# Reading an Antibody Interface on Ferric Uptake Regulation Protein, Mutation by Mutation

The target is the bacterial ferric uptake regulation protein.

Target sequence: MLNENSYEEIIDELRKIVKQKGLKYTEQREIVLSILLHAKEHLTAEEIYNQIKKDYPTSNVGIATVYRALSFLEEVDLITSITFGTEGKKYESNSKSHHDHLICTQCARIIEFIDEEIEKRQEKIAKNNKFKITSHTMQLYGVCENCQK

Starting antibody Fv, heavy then light chain, each numbered sequentially from its own first residue: VH: DVQLQESGPSLVKPSQTLSLTCSVTGDIDEYDDYSWIRKFPGNRLEYMGFVDSGGLTIYNPSLKSRISITRDTSKNQYYLDLNSVTTEDTATYYCANNELKYWGQGTLVTVSA VL: DIVLTQSPATLSVTPGNSVSLSCRASQSIDKYLHWYQQKSHESPRLLIKYASELESGIPSRFSGSGSGTDFTLSINSVETEDFGMYFCQQDDSLPLTFGGGTKLEIK

Folding the sequences together gives this model.
């Protein structure tokens, strides 16, 4: 959960990036980012769109606009996505604490986790190969408890 | 303000693949998505699908087994492939961007034995 | 898929008179309805977005209204350049869909 200061800092970063690229700032990009910053779960584009209609009923943000905003936000590294199957993506903001993912291939449920021993082993591997890790993601695909029944 | 132009064959035989190119010039926004739309004889319009700036595609379910939309950002070109065509695929094909604000001129493709 | 039903299919009008074109959605699409004009041998031209917002460069004699399922495009004092096809289009749900069109022709 973001506090108000962290939220404003991220929105200011978006404004700086848009200005640096010589683009017109639009509220649509800010609205989409805001939905993801306040989300507790990864969301699909359709879920984001439906939440926008609830939270910003007077805005002019159609479903295609949501897809365009997500592409921009991902390219500028303010959000990230997890692809499941061939059909879709779920999105989250990059402002969350680092975590890894278990992804159900049948229902697309995502379970976030951090394991300290895995993190330490990744650092050891990098050290042994004279690498400096700047980022990582670990995504484990399988079948969740509910889909195993 | 952008300009879009469709190009490709005007005649395709049944069972072949229809392949079209949309070339984009002008004041290009690299984050735009690009759509393909077709107009059948009798003035019925059908939205076929789009590709976004990151390569994500969303297709009309009626076409999903036959359609492929791709892009080459270095050339500002967007491609439509429609497999296994029949005479019912005869239509004028358009590309469009910016939430369907800017449209190409359209290109008529006839599917005939 | 969301079905957009336009009526009438053809509308004959004398230049100078005003007309209204109807578009009805098979379910609520909120304000996410757009209007296009297409003249013979031309590509579609966006007139109205989000039910009522006039696109830049479109004459003020065009206006749109409605929300939910019932939408109207109005043309006040039709000019000879206005004859052609008119389509509504929704972007509340994928796939995006168009209405069957209304042909506006000279009486």
């Amino acid at each position: 959960m973001l506090n108000e200061n962290s939220y404003e800092e991220i929105i200011d970063e978006l404004r700086k990036i848009v200005k640096q690229k010589g683009l017109k700032y639009t509220e649509q990009r800010e609205i989409v980012l805001s939905i993801l910053l306040h989300a507790k779960e990864h969301l699909t584009a359709e879920e984001i769109y439906n939440q926008i209609k609830k939270d910003y009923p007077t805005s002019n943000v159609g479903i295609a606009t949501v897809y365009r905003a997500l592409s921009f936000l991902e390219e500028v590294d303010l959000i990230t996505s997890i692809t499941f199957g061939t059909e879709g993506k779920k999105y989250e903001s990059n402002s969350k604490s680092h975590h890894d993912h278990l992804i159900c291939t049948q229902c697309a449920r995502i379970i976030e986790f951090i394991d300290e021993e895995i993190e330490k082993r990744q650092e050891k591997i990098a050290k042994n190969n004279k690498f400096k890790i700047t980022s990582h993601t670990m995504q484990l695909y399988g079948v969740c408890e509910n889909c195993q029944k | 303000d952008v300009q879009l132009q469709e190009s490709g064959p005007s005649l395709v035989k049944p069972s072949q693949t229809l392949s079209l190119t949309c070339s984009v010039t002008g004041d290009i926004d690299e984050y735009d998505d690009y759509s393909w739309i077709r107009k059948f004889p009798g003035n019925r319009l059908e939205y076929m699908g789009f590709v976004d700036s990151g390569g994500l595609t969303i297709y009309n379910p009626s076409l999903k087994s036959r359609i492929s939309i791709t892009r080459d950002t270095s050339k500002n070109q967007y491609y439509l492939d429609l497999n296994s065509v029949t005479t019912e695929d005869t239509a004028t094909y358009y590309c469009a961007n910016n939430e369907l604000k800017y449209w190409g001129q359209g290109t008529l493709v006839t599917v005939s034995a | 898929d969301i079905v957009l039903t336009q009526s009438p299919a053809t509308l004959s009008v004398t230049p100078g008179n005003s007309v209204s074109l109807s578009c009805r959605a098979s379910q609520s699409i909120d304000k996410y309805l757009h209007w296009y004009q297409q003249k013979s041998h031309e590509s579609p031209r966006l007139l109205i977005k989000y039910a009522s917002e006039l696109e830049s460069g479109i004459p003020s004699r065009f206006s749109g209204s409605g929300s939910g399922t019932d939408f109207t495009l109005s043309i006040n004092s039709v000019e000879t350049e206005d004859f052609g096809m008119y389509f509504c289009q929704q972007d509340d749900s994928l796939p995006l869909t168009f209405g069957g069109g209304t042909k506006l022709e000279i009486k």

Every structure and every effect described here is computed, not measured: each reported effect rests on how a structure prediction model scores the interface.

## 1. Heavy Gly54Ser/light Tyr50Lys

The first candidate changes both chains. Heavy Gly54, in CDR-H2, makes no steady contact with the target. Light Tyr50, in CDR-L2, packs against target Asn60. Once Gly54Ser/Tyr50Lys is in the sequence, affinity is predicted to be much lower, so the template stays as it is. The model places neither new side chain reliably, so there are no new contacts to read. One plausible factor is that lysine lacks the aromatic ring that tyrosine lays against Asn60.

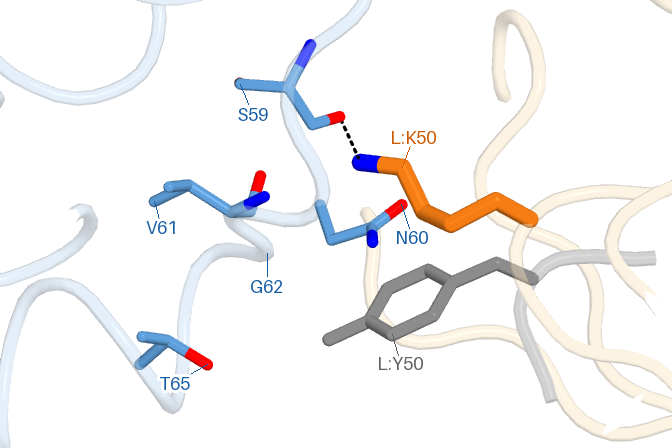
Light Tyr50Lys near target Asn60, Val61 and Gly62, with the old side chain in gray, the new one in orange and the target's residues in blue. Dashes in these pictures mark polar contacts in a single prediction; the text goes by what most predictions agree on, which may be fewer bonds.

## 2. Heavy Tyr31Leu/light Tyr50Lys

Heavy Tyr31, in CDR-H1, hydrogen-bonds to target Lys21 and packs on Lys21, Leu23, Phe72 and Glu75. Light Tyr50 again starts against Asn60. The effect of Tyr31Leu/Tyr50Lys on binding is predicted to be strongly detrimental, and neither mutation is kept. Again the model offers no dependable position for the new side chains. Leucine is greasy but has neither tyrosine's ring nor its hydroxyl, which may matter at a site mixing nonpolar and charged residues. The shared Tyr50Lys prevents assigning the loss to either change.

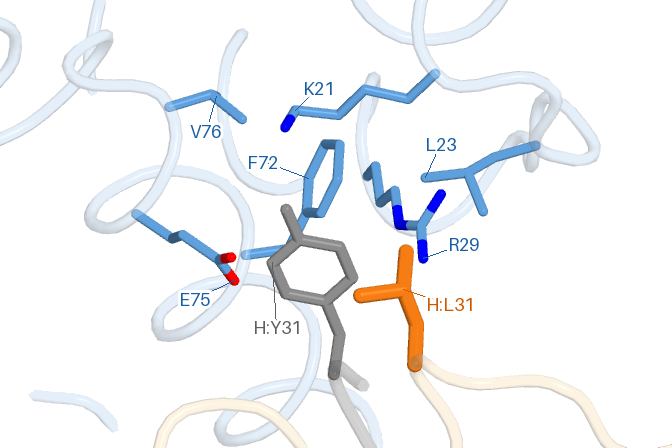
Heavy Tyr31Leu beside target Lys21, Leu23, Phe72 and Glu75.

## 3. Light Tyr50Phe/Asp92Glu

Both mutations are in the light chain. Tyr50 packs on Asn60. Asp92, in CDR-L3, hydrogen-bonds to and packs on target Tyr49, and forms a salt bridge with target Lys53. The Tyr50Phe/Asp92Glu variant has been scored against the template, and its binding is predicted to be worse. The template is unchanged. Neither replacement is confidently placed. Glutamate keeps the negative charge but is longer than aspartate, so size may be part of the problem; the contacts cannot confirm it.

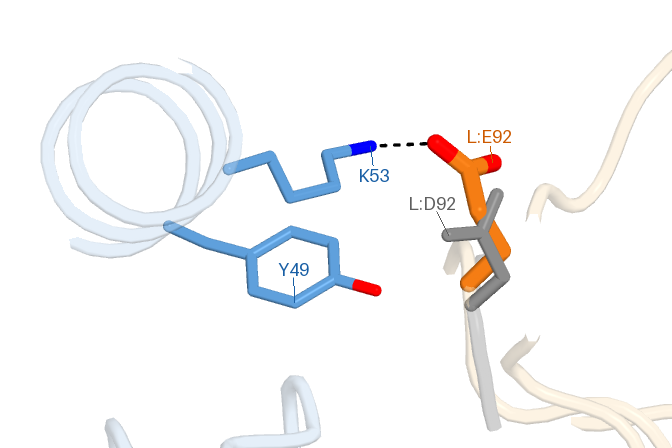
Light Asp92Glu facing target Tyr49 and Lys53.

## 4. Heavy Leu56Gln/Asn98Gly

Heavy Leu56, in CDR-H2, packs on target Tyr67. Heavy Asn98, in CDR-H3, only grazes target Arg68. Swapped into the template, the Leu56Gln/Asn98Gly change is predicted to boost binding to the target by a large margin, and both mutations are carried forward. Gln56 now packs on target Lys89, and the backbone of Gly98 hydrogen-bonds to Arg68. Heavy Asp52 also packs on Ser71, while light Tyr32 gives up a hydrogen bond to the backbone of Val61. A polar glutamine probably suits the surface around charged Lys89 better than leucine does, though the pair was tested together.

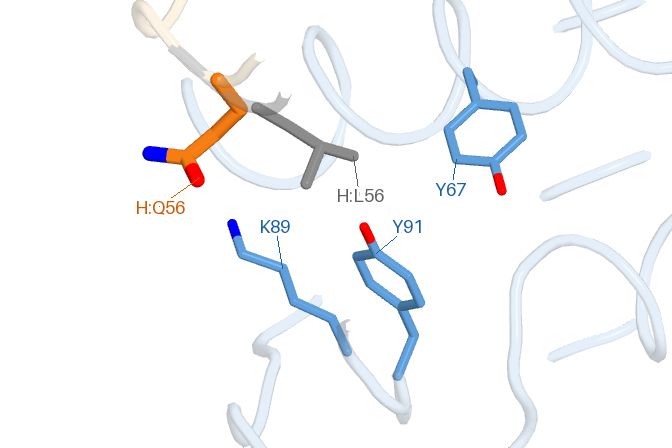
Heavy Leu56Gln among target Tyr67, Lys89 and Tyr91.

## 5. Heavy Tyr31Lys/light Asp92Val

This candidate returns to two positions already seen. Heavy Tyr31 bonds to Lys21 and packs on Lys21, Leu23, Phe72 and Glu75; light Asp92 engages Tyr49 and Lys53. In this binder, Tyr31Lys/Asp92Val is predicted to reduce binding sharply, and the template stands. No trustworthy placement emerges for either new residue. Charge offers a likely reason: lysine brings a positive group near Lys21, while valine removes the negative partner of Lys53.

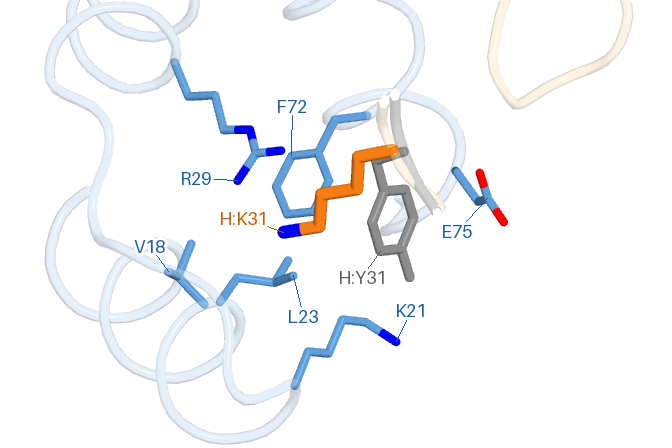
Heavy Tyr31Lys, laid onto the earlier design's pose, near target Lys21, Leu23, Phe72 and Glu75.

## 6. Heavy Asp29Tyr/light Tyr50Asn

Heavy Asp29, in CDR-H1, sits at the margin, just reaching target Leu23 and Arg29. Light Tyr50 now uses its side chain to hydrogen-bond to the backbone of Asn60, besides packing on that residue. Once Asp29Tyr/Tyr50Asn is in the sequence, affinity is predicted to be much lower. Neither mutation is adopted. The new side chains have no settled position in the model. Asparagine is polar but much smaller than tyrosine and has no ring, so it may fill the space at Asn60 poorly.

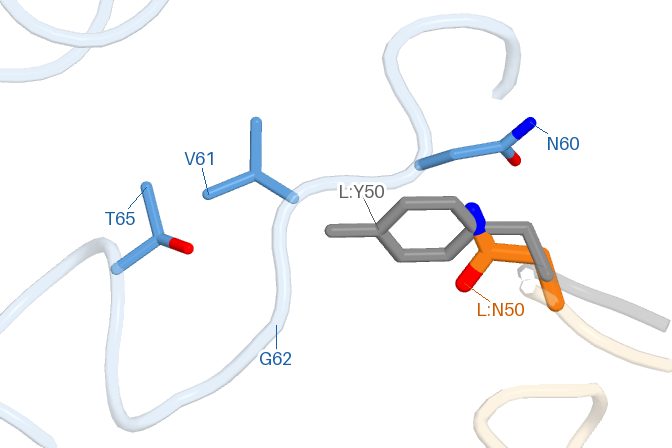
Light Tyr50Asn near target Asn60, Val61, Gly62 and Thr65.

## 7. Heavy Ser53Val/light Asp91Tyr

Heavy Ser53, in CDR-H2, hydrogen-bonds to target Ser71 and Glu75. Light Asp91, in CDR-L3, packs on Gly62, pairs backbone to backbone with Ile63, and hydrogen-bonds through its side chain to the backbone of Ile63 and Ala64. The effect of Ser53Val/Asp91Tyr on binding is predicted to be strongly detrimental; the template is retained. Val53 merely packs on Ser71. Tyr91 keeps the backbone pairing and packs on Gly62 and Ala64, but its side chain no longer hydrogen-bonds there. Heavy Asp33 also stops packing on Arg68. The lost polar contacts are a reasonable suspect, since valine's side chain cannot hydrogen-bond.

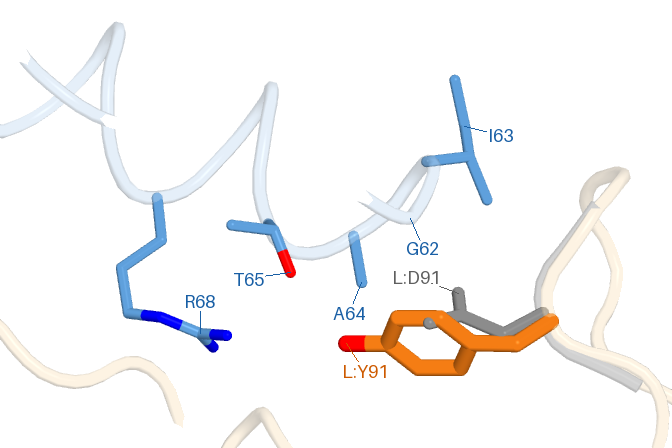
Light Asp91Tyr beside target Gly62, Ile63 and Ala64.

## 8. Heavy Asp33Ser/Gly54Met

Heavy Asp33, in CDR-H1, packs on and forms a salt bridge with target Arg68. Heavy Gly54 hardly reaches Ser71. The Asp33Ser/Gly54Met variant has been scored against the template, and its binding is predicted to be better. Both mutations enter the template. Ser33 still packs on Arg68, without the salt bridge, while Met54 packs on Ser71, Glu74 and Glu75. Light Lys31 also packs on Asn60. Evidently the Asp33 salt bridge is not indispensable in the model, but these contacts do not show which mutation brings the gain.

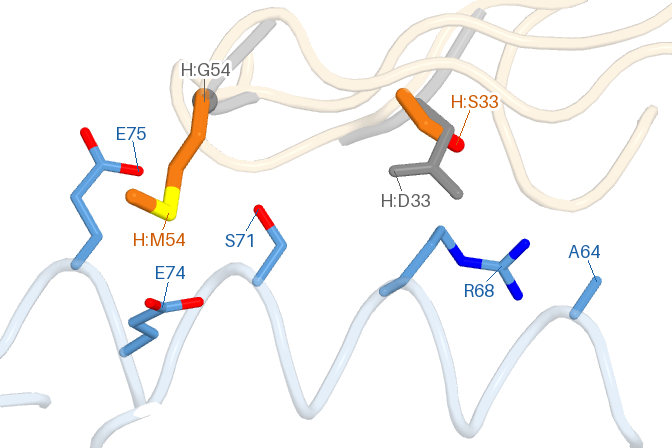
Heavy Asp33Ser and Gly54Met near target Arg68, Ser71, Glu74 and Glu75.

## 9. Heavy Asp52Gln/Gly98Gln

Heavy Asp52, in CDR-H2, packs on Ser71; the backbone of heavy Gly98 hydrogen-bonds to Arg68. Swapped into the template, the Asp52Gln/Gly98Gln change is predicted to impair binding to the target severely, so neither mutation is kept. Gln52 hydrogen-bonds to the backbone of Tyr67 and packs on that residue, while Gln98 packs on Ala64 and Arg68. Heavy Asp29 forms salt bridges with Arg29 and Arg68, and heavy Asp32 with Arg68. Packing is lost between heavy Ser33 and Arg68, light Lys31 and Asn60, and light Asp91 and Gly62. With so many attractive contacts gained, the contact pattern does not explain the size of the drop.

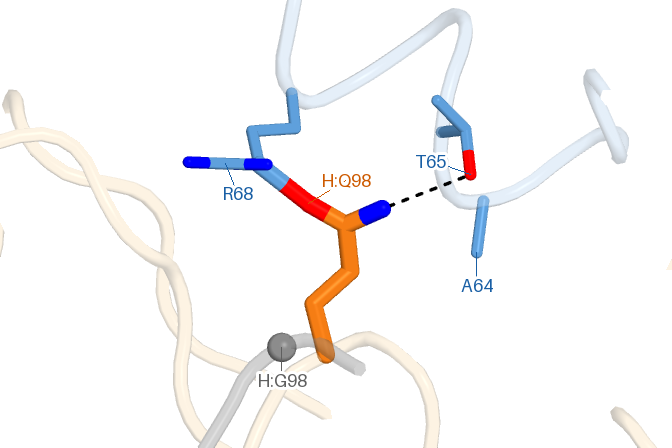
Heavy Gly98Gln near target Ala64, Thr65 and Arg68.

## 10. Light Lys31Arg/Leu94Gly

Light Lys31, in CDR-L1, hydrogen-bonds to the backbone of Thr58 and Ser59 and to Asn60, and packs on Asn60. Light Leu94, in CDR-L3, packs on Ile63 and Tyr67. In this binder, Lys31Arg/Leu94Gly is predicted to reduce binding, and the template remains in place. Arg31 hydrogen-bonds to the backbone of Pro57 and Ser59 and to Asn60, but Gly94 holds no steady contact. Heavy Tyr31 shifts too, leaving Lys21 and Leu23 and packing on Ser71. Heavy Asp29 gains a salt bridge with Arg68, whereas heavy Glu30 comes near like-charged Glu75. Removing leucine's nonpolar side chain probably contributes to the loss.

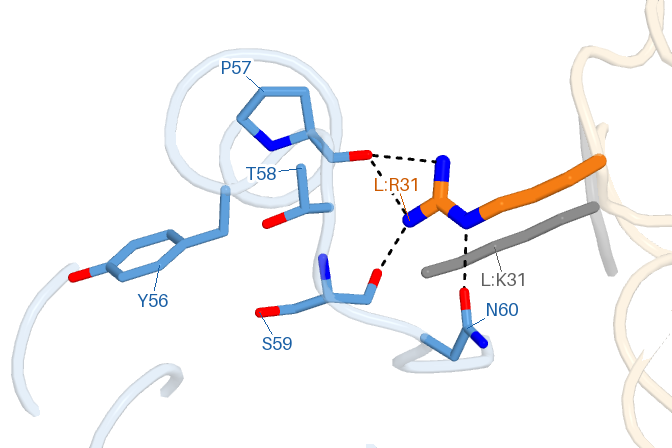
Light Lys31Arg near target Pro57, Thr58, Ser59 and Asn60.

## 11. Heavy Asp52Leu/light Tyr32Gln

Heavy Asp52 packs on Ser71. Light Tyr32, in CDR-L1, packs on Tyr49, Lys53, Val61 and Gly62. Once Asp52Leu/Tyr32Gln is in the sequence, affinity is predicted to be higher, and both mutations join the template. Leu52 packs on Tyr67, Arg68 and Ser71. Gln32 hydrogen-bonds to the backbone of Val61, and light Asp30 gains a salt bridge with Lys53. In exchange, heavy Gln56 loses a hydrogen bond to Lys89, and light Lys31 and Asp91 lose packing on Asn60 and Gly62. Leucine's nonpolar surface against Tyr67 may help, though the two mutations are not separated.

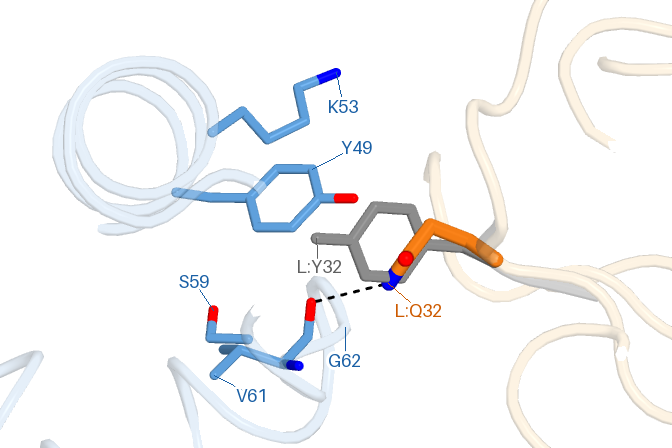
Light Tyr32Gln near target Tyr49, Lys53, Val61 and Gly62.

## 12. Heavy Ser33Trp/light Gln32Tyr

Heavy Ser33 packs on Arg68, and light Gln32 hydrogen-bonds to the backbone of Val61. The second mutation restores the starting tyrosine. The effect of Ser33Trp/Gln32Tyr on binding is predicted to be detrimental, and the template is not altered. Trp33 packs on Ala64 and Arg68; Tyr32 regains its packing on Tyr49, Lys53, Val61 and Gly62. Heavy Asp29 and Asp32 form salt bridges with Arg68, but heavy Leu52 and the Gly98 backbone lose their contacts with it, and light Asp30 releases Lys53. Tryptophan's bulk may be what disturbs the neighbors around Arg68.

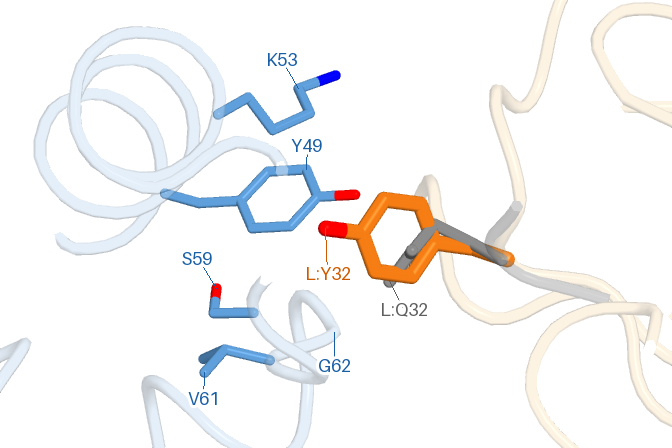
Light Gln32Tyr near target Tyr49, Lys53, Val61 and Gly62.

## 13. Heavy Met54Gly/light Ser93Ala

Heavy Met54 hydrogen-bonds to Ser71 through its backbone and packs on Glu74 and Glu75. Light Ser93, in CDR-L3, lies at the edge of Ile63. The Met54Gly/Ser93Ala variant has been scored against the template, and its binding is predicted to be about equivalent. The template keeps Met54 and Ser93. The backbone of Gly54 hydrogen-bonds to Ser71 and Glu75, and Ala93 is as peripheral as serine was. A backbone contact needs no methionine side chain, which may be why its removal costs little.

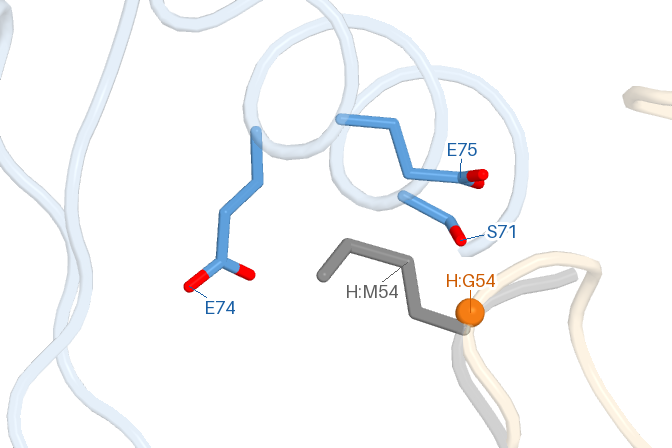
Heavy Met54Gly near target Ser71, Glu74 and Glu75.

## 14. Heavy Met54Thr/light Glu53Thr

Heavy Met54 has the contacts just described, and light Glu53, in CDR-L2, hydrogen-bonds to Asn60. Swapped into the template, the Met54Thr/Glu53Thr change is not predicted to alter binding to the target appreciably, and the template is left alone. Thr54 keeps the backbone hydrogen bond to Ser71 and packs on Ser71 and Glu75. Thr53 has only a marginal contact with Asn60, but light Tyr50 gains a side-chain hydrogen bond to the backbone of Gly62. That gain may offset the loss of Glu53's bond.

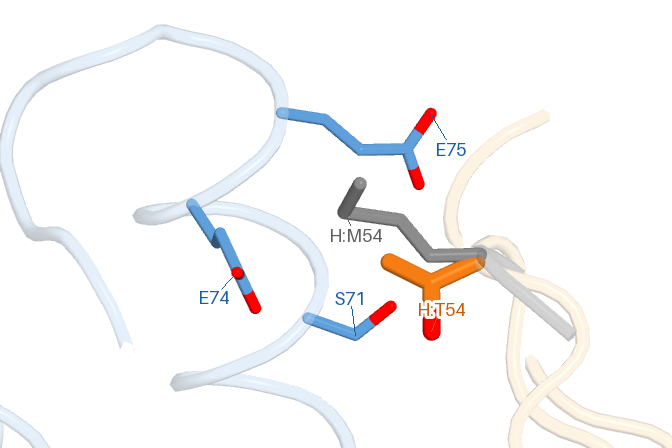
Heavy Met54Thr near target Ser71, Glu74 and Glu75.

## 15. Heavy Gly98Ser/light Asp92Pro

The backbone of heavy Gly98 hydrogen-bonds to Arg68; light Asp92 hydrogen-bonds to and packs on Tyr49 and forms a salt bridge with Lys53. In this binder, Gly98Ser/Asp92Pro is predicted to reduce binding, and neither mutation is carried forward. Ser98 hydrogen-bonds to and packs on Arg68, but Pro92 only packs on Tyr49. Light Asp30 also loses its salt bridge with Lys53. Elsewhere, heavy Phe50 packs on Ala64, heavy Lys64 pairs with target Glu87, and light Asp91 packs on Gly62. Proline has no charge to offer Lys53, a likely part of the cost.

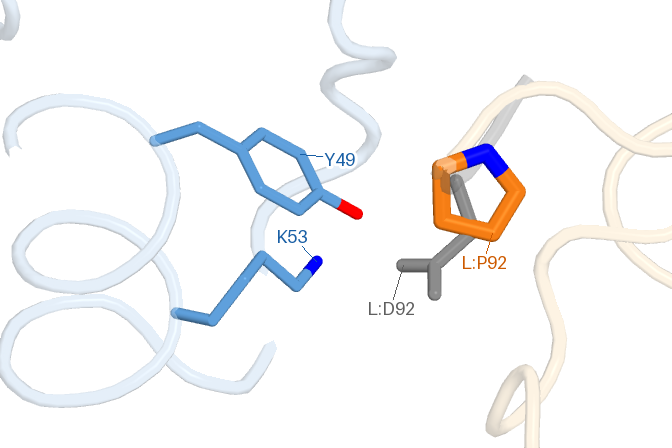
Light Asp92Pro facing target Tyr49 and Lys53.

## 16. Heavy Gly98Asn/light Gln32Tyr

Both mutations restore starting residues. Gly98 contributes its backbone bond to Arg68, and Gln32 its side-chain bond to the Val61 backbone. Once Gly98Asn/Gln32Tyr is in the sequence, affinity is predicted to be about unchanged, so the template keeps Gly98 and Gln32. Asn98 hydrogen-bonds to the backbone of Ala64 and to Thr65, and packs on Ala64 and Arg68. Tyr32 packs on Tyr49, Lys53 and Gly62. Heavy Asp32 and Glu99 gain salt bridges with Arg68, and heavy Phe50 packs on Ala64; heavy Ser33 leaves Arg68 and light Asp30 leaves Lys53. Gains and losses appear to balance.

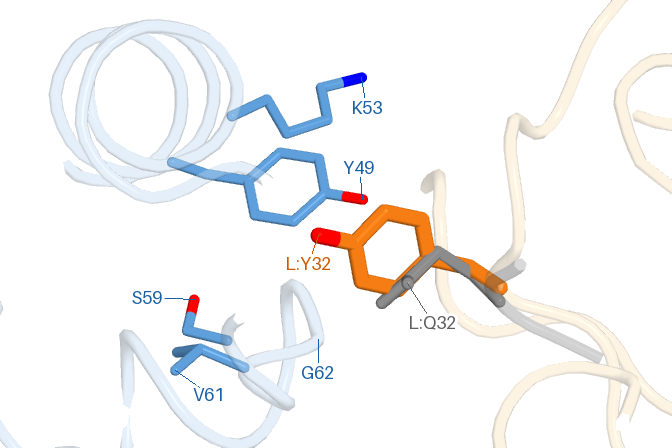
Light Gln32Tyr near target Tyr49, Lys53 and Gly62.

## 17. Heavy Tyr31Phe/Gly98Asn

Heavy Tyr31 hydrogen-bonds to Lys21 and packs on Lys21, Leu23, Phe72 and Glu75; Gly98 again starts with its backbone bond to Arg68. The effect of Tyr31Phe/Gly98Asn on binding is predicted to be roughly neutral, and the template is kept. Phe31 retains all of tyrosine's packing without the hydrogen bond. Asn98 hydrogen-bonds to the backbone of Ala64 and packs on Ala64 and Arg68. Heavy Asp32 and Glu99 form salt bridges with Arg68, light Asp91 packs on Gly62, and heavy Ser33 leaves Arg68. The preserved aromatic ring probably explains why position 31 tolerates this mutation.

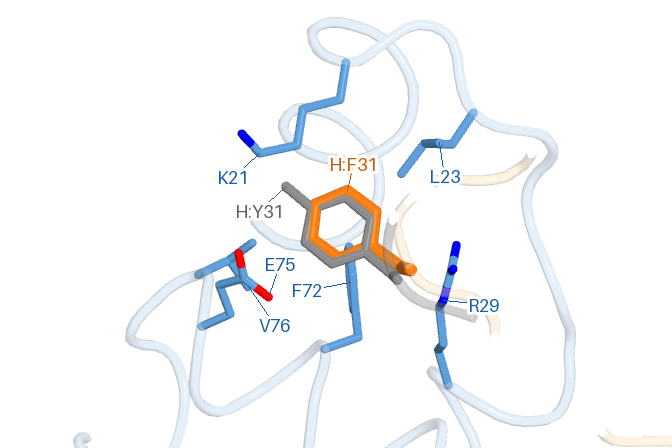
Heavy Tyr31Phe near target Lys21, Leu23, Phe72 and Glu75.

## The final design

The overall best is the template set by candidate 11, predicted to bind far better than the start. It carries heavy Asp33Ser, Asp52Leu, Gly54Met, Leu56Gln and Asn98Gly, with light Tyr32Gln.

Final sequence: VH: DVQLQESGPSLVKPSQTLSLTCSVTGDIDEYDSYSWIRKFPGNRLEYMGFVLSMGQTIYNPSLKSRISITRDTSKNQYYLDLNSVTTEDTATYYCANGELKYWGQGTLVTVSA VL: DIVLTQSPATLSVTPGNSVSLSCRASQSIDKQLHWYQQKSHESPRLLIKYASELESGIPSRFSGSGSGTDFTLSINSVETEDFGMYFCQQDDSLPLTFGGGTKLEIK

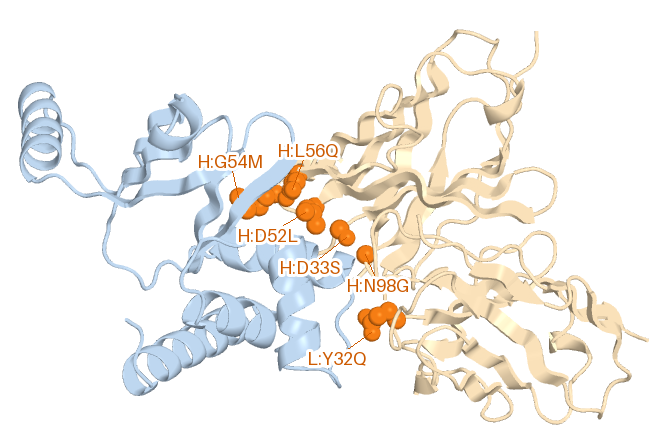
The whole final complex, with the target in pale blue, the binder in pale orange and the side chains that differ from the start as orange spheres.

## What this target wants from a binder

The predictions favor an aromatic residue at heavy 31, against Lys21, Leu23, Phe72 and Glu75. Phenylalanine appears to serve about as well as tyrosine, while candidates with leucine or lysine fare much worse. At light 92, they favor aspartate facing Tyr49 and Lys53; glutamate, valine and proline all appear in weaker candidates. Light Tyr50, beside Asn60, is also best left alone, though every replacement there was tested with a second mutation.

Around Tyr67 and Arg68, the favored heavy chain has leucine at 52 and a small serine at 33. Glutamine at 52 and tryptophan at 33 both occur in losing pairs. Glutamine at heavy 56, near Lys89, arrives with the largest gain. Since asparagine at heavy 98 later proves about neutral in two pairs, Gln56 is the likelier source of that gain, though the template had changed by then.

Other positions look forgiving. Heavy 54 accepts methionine, glycine or threonine in the later template, and light 32 may accept glutamine or tyrosine. It seems prudent to keep heavy Ser53 and light Asp91 for their hydrogen bonds, and light Leu94 for its packing on Ile63 and Tyr67, but no candidate isolates any of them.

What to avoid, on these predictions, is removing the negative charge opposite Lys53, replacing the ring at heavy 31, or crowding Arg68 with bulk. New contacts alone are no guarantee: candidate 9 gains several and is still predicted to bind far worse.